The target, cytochrome c from Pseudomonadota: MNKKIVLLLLLLMVSMPHAESDIDHESAIGSQLPNHIRSLLIEEMQAITTSMDVIFRALVAGEHDQVVPQAQAIHDSFIMAQKMTEADSKTLEEVLPEEFIKRDQAFHHLSAELAEAARNKDQAKQFKLYQDMQQACLACHQKHALDRFPNLKSESIGE

The starting binder, a nanobody: QVQLVESGGGLVQAGDSLRLACAASGITRLIQSMGWFRQAPGKEREYIARIEWYLGIAYYADSVKGRYTISRDNAKNTAYLQMNSLKPEDTANYYCAAEMPYGSRGPAGPADYWGQGTQVTVSS

The predicted pose of the binder on its target:
Amino acid sequence: MNKKIVLLLLLLMVSMPHAESDIDHESAIGSQLPNHIRSLLIEEMQAITTSMDVIFRALVAGEHDQVVPQAQAIHDSFIMAQKMTEADSKTLEEVLPEEFIKRDQAFHHLSAELAEAARNKDQAKQFKLYQDMQQACLACHQKHALDRFPNLKSESIGE
Amino acid sequence: QVQLVESGGGLVQAGDSLRLACAASGITRLIQSMGWFRQAPGKEREYIARIEWYLGIAYYADSVKGRYTISRDNAKNTAYLQMNSLKPEDTANYYCAAEMPYGSRGPAGPADYWGQGTQVTVSS
């Protein structure tokens, strides 16, 4: 086969990565946000991850008093609560799908329950709530952040 | 950002029932929860009840469990407090409060937005 024809065929074969290039607006919510708000969301996710790591270590060591402030901080929000303006909040209300808002509220509720379970020193309940929080992270990313986490597409997870 | 307007207060007799309403306007889709506090003359403000806005899960202070019911109507952006078997010690100014997901302070903590209050007076 002519080398020019092979190069052309290779260029055509690479012209369009397929499977996930047509992610709908709800599956890529971060890309629907103004850059400033998207940056705040990313910072919030990083802070949540740090707190989840501390909570894991505290849970396996039975250190309930360390779980309380971390779970409370996740519930209270780290970055977005301190830095969002009224205009940013209005933009979020207009952009965010109803299901995203529902998932966010459910996650904050789980974190409040974890803080309460830790105050009560209920180890078994803390482990269950931590697992529920991990599952909530995956479900939200699978639904709304496939552009950032493409390996979470349904056919990758359990089809 | 969120405005809260209470209604339904008034003068009632002991044993009566009363229903308070709190209508929310503004950035209402982001509300995490709505709730009620009360303040009797000469006393500190007391947490009464809270309802998760989307989840609908209700929480109550021990002082009112079994007598008060909190509910909400998503279509009207309104929370309700049904108060049954009212006693003179329930006399207070009742405040509606709203909690935002990014500024939440927990079930009994300070809220992000407050109404002006509605007076409930229970005579014997």

The site is mostly helical. Initially, the binder's CDR1 loop lies against target Ser89, Glu93 and Ile101, CDR2 against target Gln105 and His109, and CDR3 near target Ala81 and His108. Numbering is sequential along each chain, not by an antibody scheme. Nothing here is measured: every structure and every effect on binding is a model's prediction.

## Design 1

With phenylalanine in place of binder Ile31, tryptophan in place of Ile57 and threonine in place of Ser104, is predicted binding upgraded or downgraded?

Result: Downgraded. Originally, the Ile31 backbone hydrogen-bonds to target Gln105, Ile57 rests against target His109, and Ser104 has no steady partner. The variant cannot be placed confidently. The larger rings may fit poorly, but no replacement is tested alone.

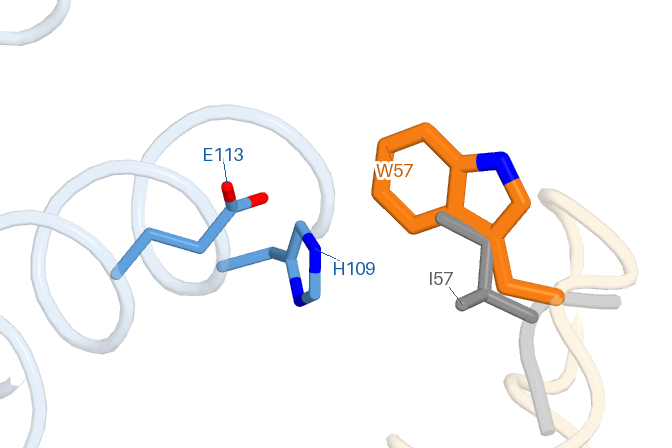
Tryptophan in place of binder Ile57 near target His109 and Glu113, with old side chains gray, new ones orange and target residues blue. Dashes in these pictures mark polar contacts in a single prediction; the discussion ignores those that don't recur across predictions.

## Design 2

Is aspartate in place of binder Glu52, in CDR2, a predicted gain or loss?

Result: Seemingly a loss. Glu52 only grazes target His109, yet shortening it while keeping its charge leaves no reliable pose. So faint a contact does not explain this.

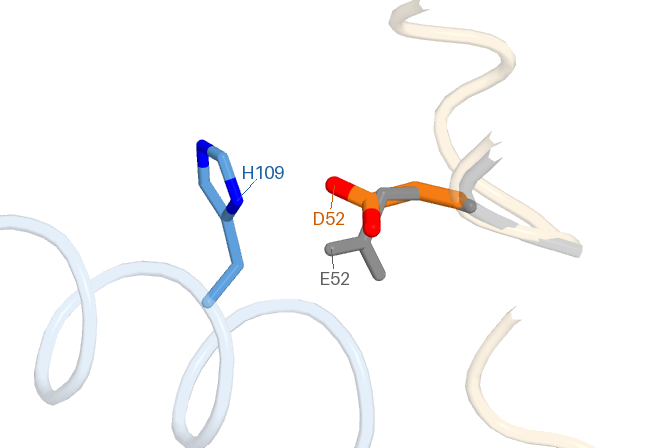
Aspartate in place of binder Glu52, near target His109.

## Design 3

Where does proline in place of binder Ser104, in CDR3, land relative to the working design?

Result: On par in predicted binding. Neither residue contacts the target steadily, although binder Gln1 gains a backbone hydrogen bond to target Glu86. The starting sequence remains the working design.

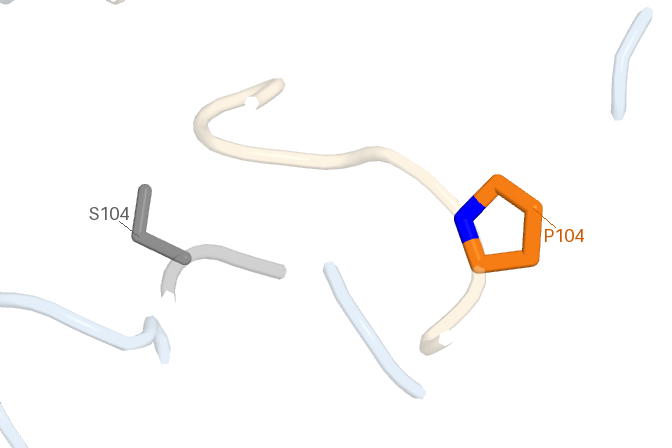
Proline in place of binder Ser104, with the old binder laid onto the new pose and no target residue close enough to draw.

## Design 4

Is predicted binding worse with arginine in place of binder Ile27, glycine in place of Leu30 and aspartate in place of Gly106?

Result: Yes, it is worse. Ile27 and Leu30 both lie against target Ser89 and Glu93, while Gly106 has no steady contact. The pose becomes uncertain, perhaps because CDR1 gives up two hydrophobic side chains.

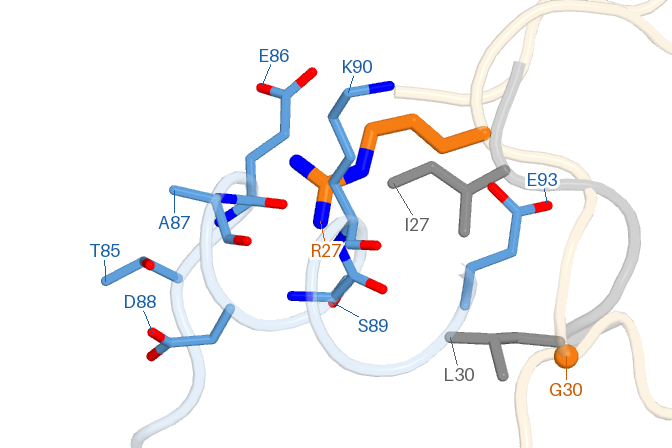
Arginine and glycine in place of binder Ile27 and Leu30, laid onto the earlier pose near target Ser89, Lys90 and Glu93.

## Design 5

With tryptophan in place of binder Gln32, aspartate in place of Glu52 and proline in place of Ser104, is predicted binding upgraded or downgraded?

Result: Upgraded, and this becomes the working design. Gln32 contacts only target Gln105; tryptophan spreads across target Ile101, Asp104, Gln105 and His108 and makes a backbone hydrogen bond to Gln105. The pose shifts, Asp52 meets target Gln105, and Pro104 brushes the stretch around target Thr85. Since neither of those replacements helps alone, the broad indole ring is the likeliest contributor, though it may need their company.

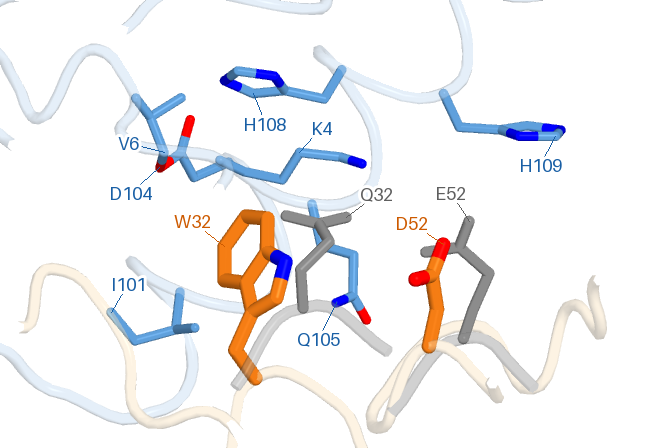
Tryptophan and aspartate in place of binder Gln32 and Glu52, near target Ile101, Asp104, Gln105 and His108.

## Design 6

Is arginine in place of binder Pro101, in CDR3, a predicted gain or loss?

Result: A large gain, and it is carried forward. Proline at this point rests on target Ile101, whereas arginine hydrogen-bonds to the backbone of target Ser77. The pose shifts again, bringing binder Leu30 against target Ser89 and Leu92. Arginine's length and hydrogen-bond donors probably suit a polar spot that proline cannot engage.

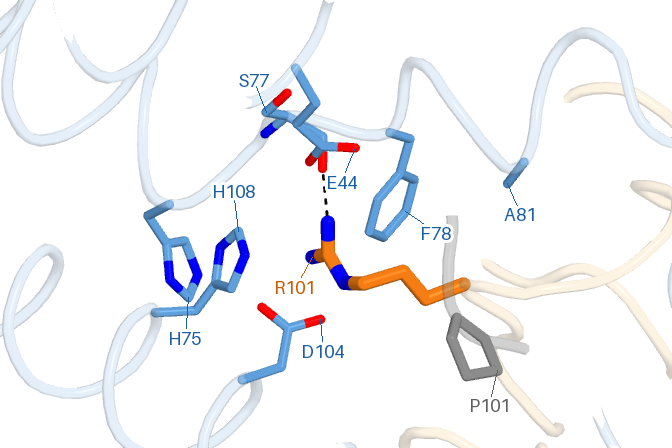
Arginine in place of binder Pro101 near target Ser77, Phe78, Asp104 and His108, with the old binder laid onto the new pose.

## Design 7

With leucine in place of binder Ile27 and lysine in place of Arg29, where does the variant land relative to the working design?

Result: Above it in predicted binding, so both are kept. Each old residue touches only target Glu93. Leu27 adds target Ser89 and Lys90, while Lys29 reaches target Glu98 and hydrogen-bonds to the backbone of target Glu93 and Leu96. Binder Arg101 also gains a salt bridge with target Asp104. CDR1 seems better seated on this acidic patch, but the credit cannot be divided.

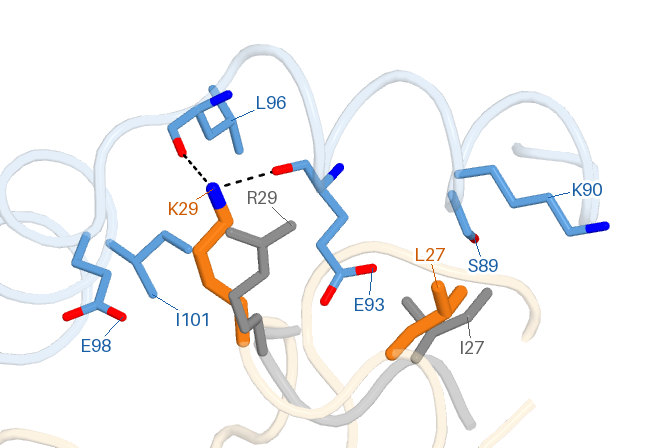
Leucine and lysine in place of binder Ile27 and Arg29, near target Ser89, Glu93, Leu96 and Glu98.

## Design 8

Is predicted binding worse with tyrosine in place of binder Thr28, proline in place of Asp52 and histidine in place of Tyr59?

Result: Yes, far worse. Before the change, Thr28 grazes target Glu93, Asp52 sits against target Gln105, and Tyr59 hydrogen-bonds to target His109. No dependable pose follows. Proline could distort CDR2, and the shorter histidine might miss that bond.

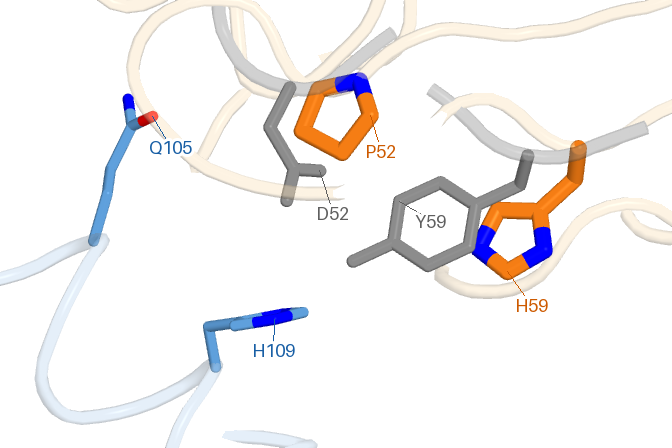
Proline and histidine in place of binder Asp52 and Tyr59, near target Gln105 and His109.

## Design 9

With leucine in place of binder Ile57, tyrosine in place of Gly103 and alanine in place of Pro104, is predicted binding upgraded or downgraded?

Result: Sharply downgraded. In the working design, Ile57 meets target His109, Gly103 skims target Ala81, Met84 and Ser89, and Pro104 lies on target Met84, Thr85 and Glu86. The variant has no trustworthy placement. Tyrosine may crowd CDR3, or losing proline may loosen it.

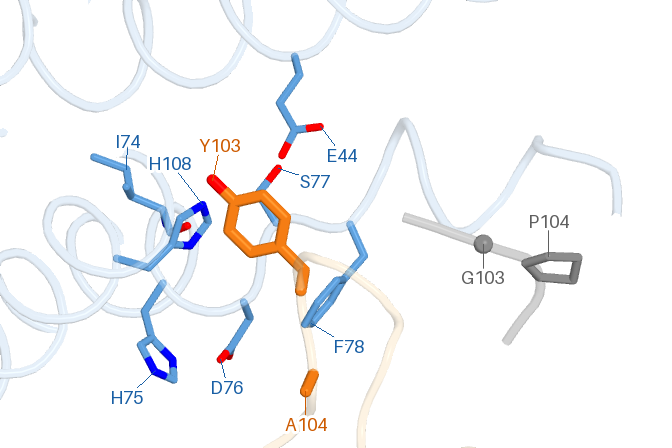
Tyrosine and alanine in place of binder Gly103 and Pro104, laid onto the earlier pose near target His75, Ser77 and Phe78.

## Design 10

Do histidine in place of binder Trp32, asparagine in place of Tyr54 and aspartate in place of Arg105 bring a predicted gain or loss?

Result: A heavy loss, with no convincing pose. Trp32 normally covers target Asp104, Gln105 and His108, Tyr54 covers target Glu98, Ile101 and Lys102, and Arg105 touches target Ala81. Shrinking two aromatics plausibly costs packing, and the new negative charge may suit this acidic surface poorly.

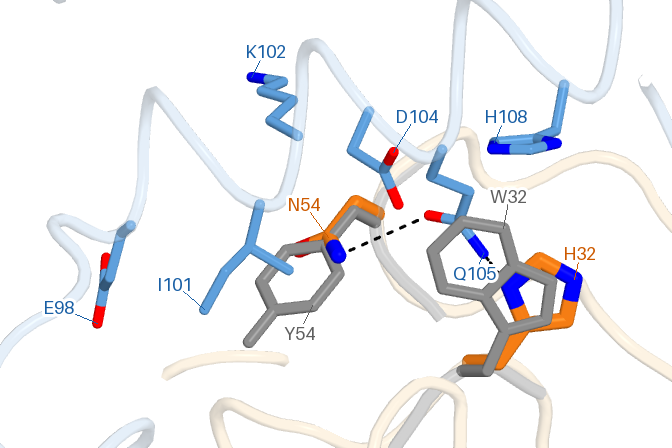
Histidine and asparagine in place of binder Trp32 and Tyr54, near target Glu98, Ile101, Gln105 and His108.

## Design 11

Where does serine in place of binder Gly103, in CDR3, land relative to the working design?

Result: Above it in predicted binding, and serine stays. Both residues only skim target Ala81, Met84 and Ser89, so contacts do not account for the gain. Serine may restrain the loop while adding little bulk.

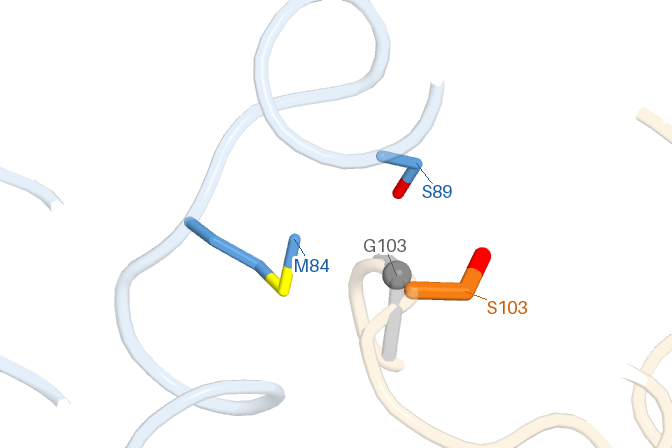
Serine in place of binder Gly103, near target Met84 and Ser89.

## Design 12

Is predicted binding worse with tyrosine in place of binder Asp52, glutamine in place of Trp53 and phenylalanine in place of Tyr54?

Result: Yes, much worse. All three original CDR2 residues engage target Gln105, the latter two through backbone hydrogen bonds. The variant's pose is unresolved. Backbone bonds depend on loop shape, which these side chains may help to hold.

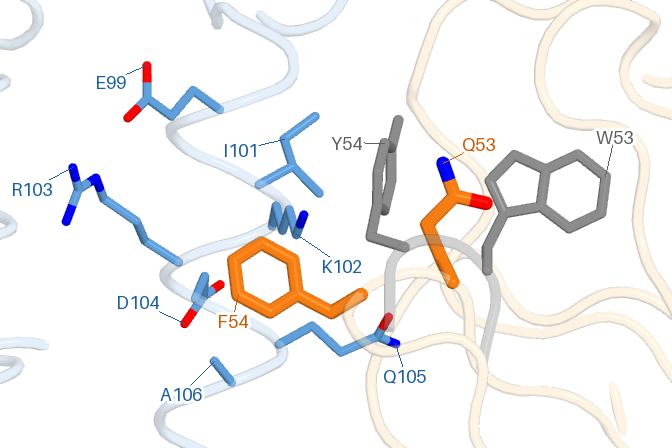
Glutamine and phenylalanine in place of binder Trp53 and Tyr54, laid onto the earlier pose near target Ile101, Lys102 and Gln105.

## Design 13

Is valine in place of binder Tyr102, in CDR3, a predicted upgrade or downgrade?

Result: A large downgrade. Tyrosine nestles against target Leu92, Leu96 and Ile101, hydrogen-bonds to target Asp104 and makes a backbone bond to target Ser89. Valine merely brushes target Ala81, Ser89 and Leu92; the pose shifts and CDR1 loses contacts too. Valine appears too short to fill this hydrophobic patch, and it has no hydroxyl to offer.

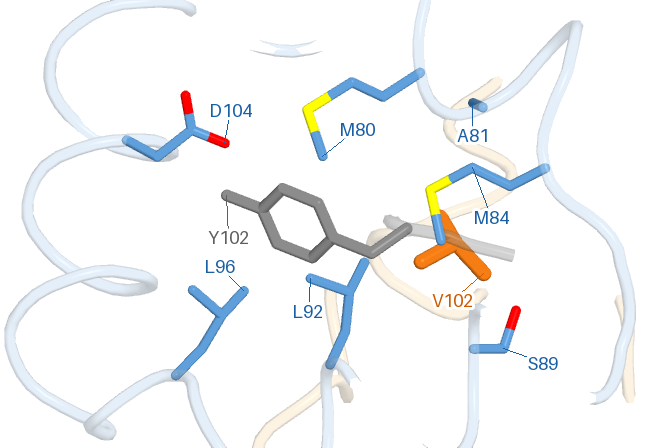
Valine in place of binder Tyr102, near target Ser89, Leu92, Leu96 and Asp104.

## Design 14

Do phenylalanine in place of binder Trp32, tyrosine in place of Arg105 and phenylalanine in place of Tyr113 bring a predicted gain or loss?

Result: A large loss. Phe32 keeps target Gln105 and His108 and adds His75, but loses target Phe78, Asp104 and the backbone bond to Gln105. Arg105 lies on target Phe78 and Ala81, bonding backbone to backbone with the latter; Tyr105 only grazes target Glu86. Binder position 113 has no steady contact either way, so the other two are likelier causes.

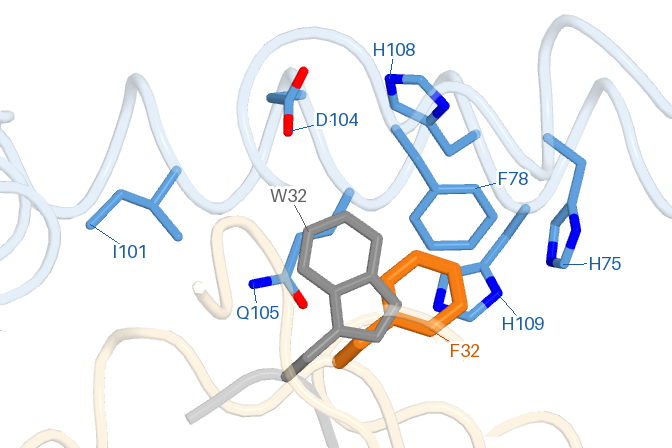
Phenylalanine in place of binder Trp32, near target His75, Phe78, Gln105 and His108.

## Design 15

With proline in place of binder Leu55 and phenylalanine in place of Tyr102, where does the variant land relative to the working design?

Result: Far below it in predicted binding. Leu55 touches target Gln105, Ala106 and His109, with a backbone hydrogen bond to Gln105. Proline, lacking an amide hydrogen, keeps only His109. Phe102 still packs well, on target Met80, Met84, Leu92 and Leu96, but loses target Ile101 and the hydrogen bond to target Asp104. Either missing bond could matter.

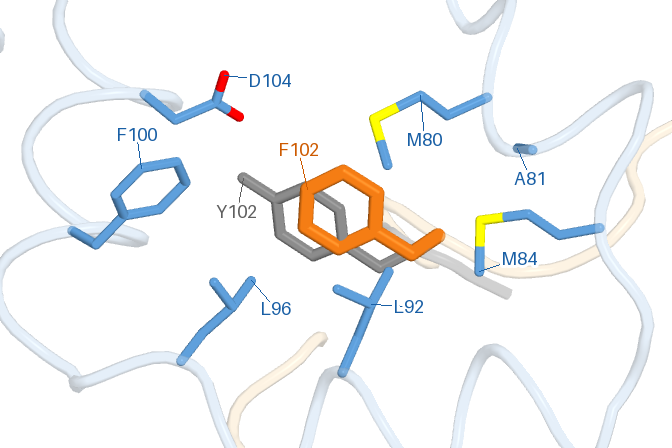
Phenylalanine in place of binder Tyr102, near target Met80, Leu92, Leu96 and Asp104.

## What the predictions favor

Design 11 is the best overall, with a confidently modelled interface and far better predicted binding than the start. It carries Leu27, Lys29, Trp32, Asp52, Arg101, Ser103 and Pro104.

Its sequence: QVQLVESGGGLVQAGDSLRLACAASGLTKLIWSMGWFRQAPGKEREYIARIDWYLGIAYYADSVKGRYTISRDNAKNTAYLQMNSLKPEDTANYYCAAEMRYSPRGPAGPADYWGQGTQVTVSS

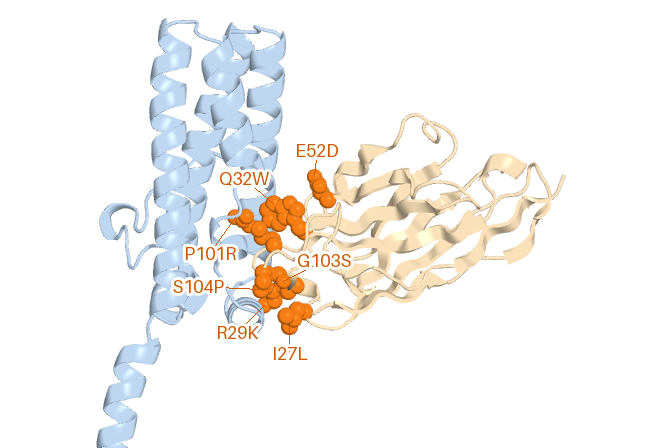
The final complex, target pale blue and binder pale orange, with side chains that differ from the start as orange spheres.

The clearest preferences, from single replacements, are in the binder's CDR3. The predictions favor arginine at 101, reaching target Ser77 and Asp104; tyrosine at 102, covering target Leu92, Leu96 and Ile101 while bonding to Asp104; and a small serine at 103.

Grouped replacements give weaker evidence for broad tryptophan at binder 32, leucines at 27 and 30 against target Ser89 and Glu93, lysine at 29 near target Glu98, and arginine at 105 against target Phe78 and Ala81. Binder Trp53, Tyr54 and Leu55 gather their backbone bonds on target Gln105. The predictions argue against shrinking the interface aromatics, putting proline in CDR2, or adding a bulky ring at binder 103.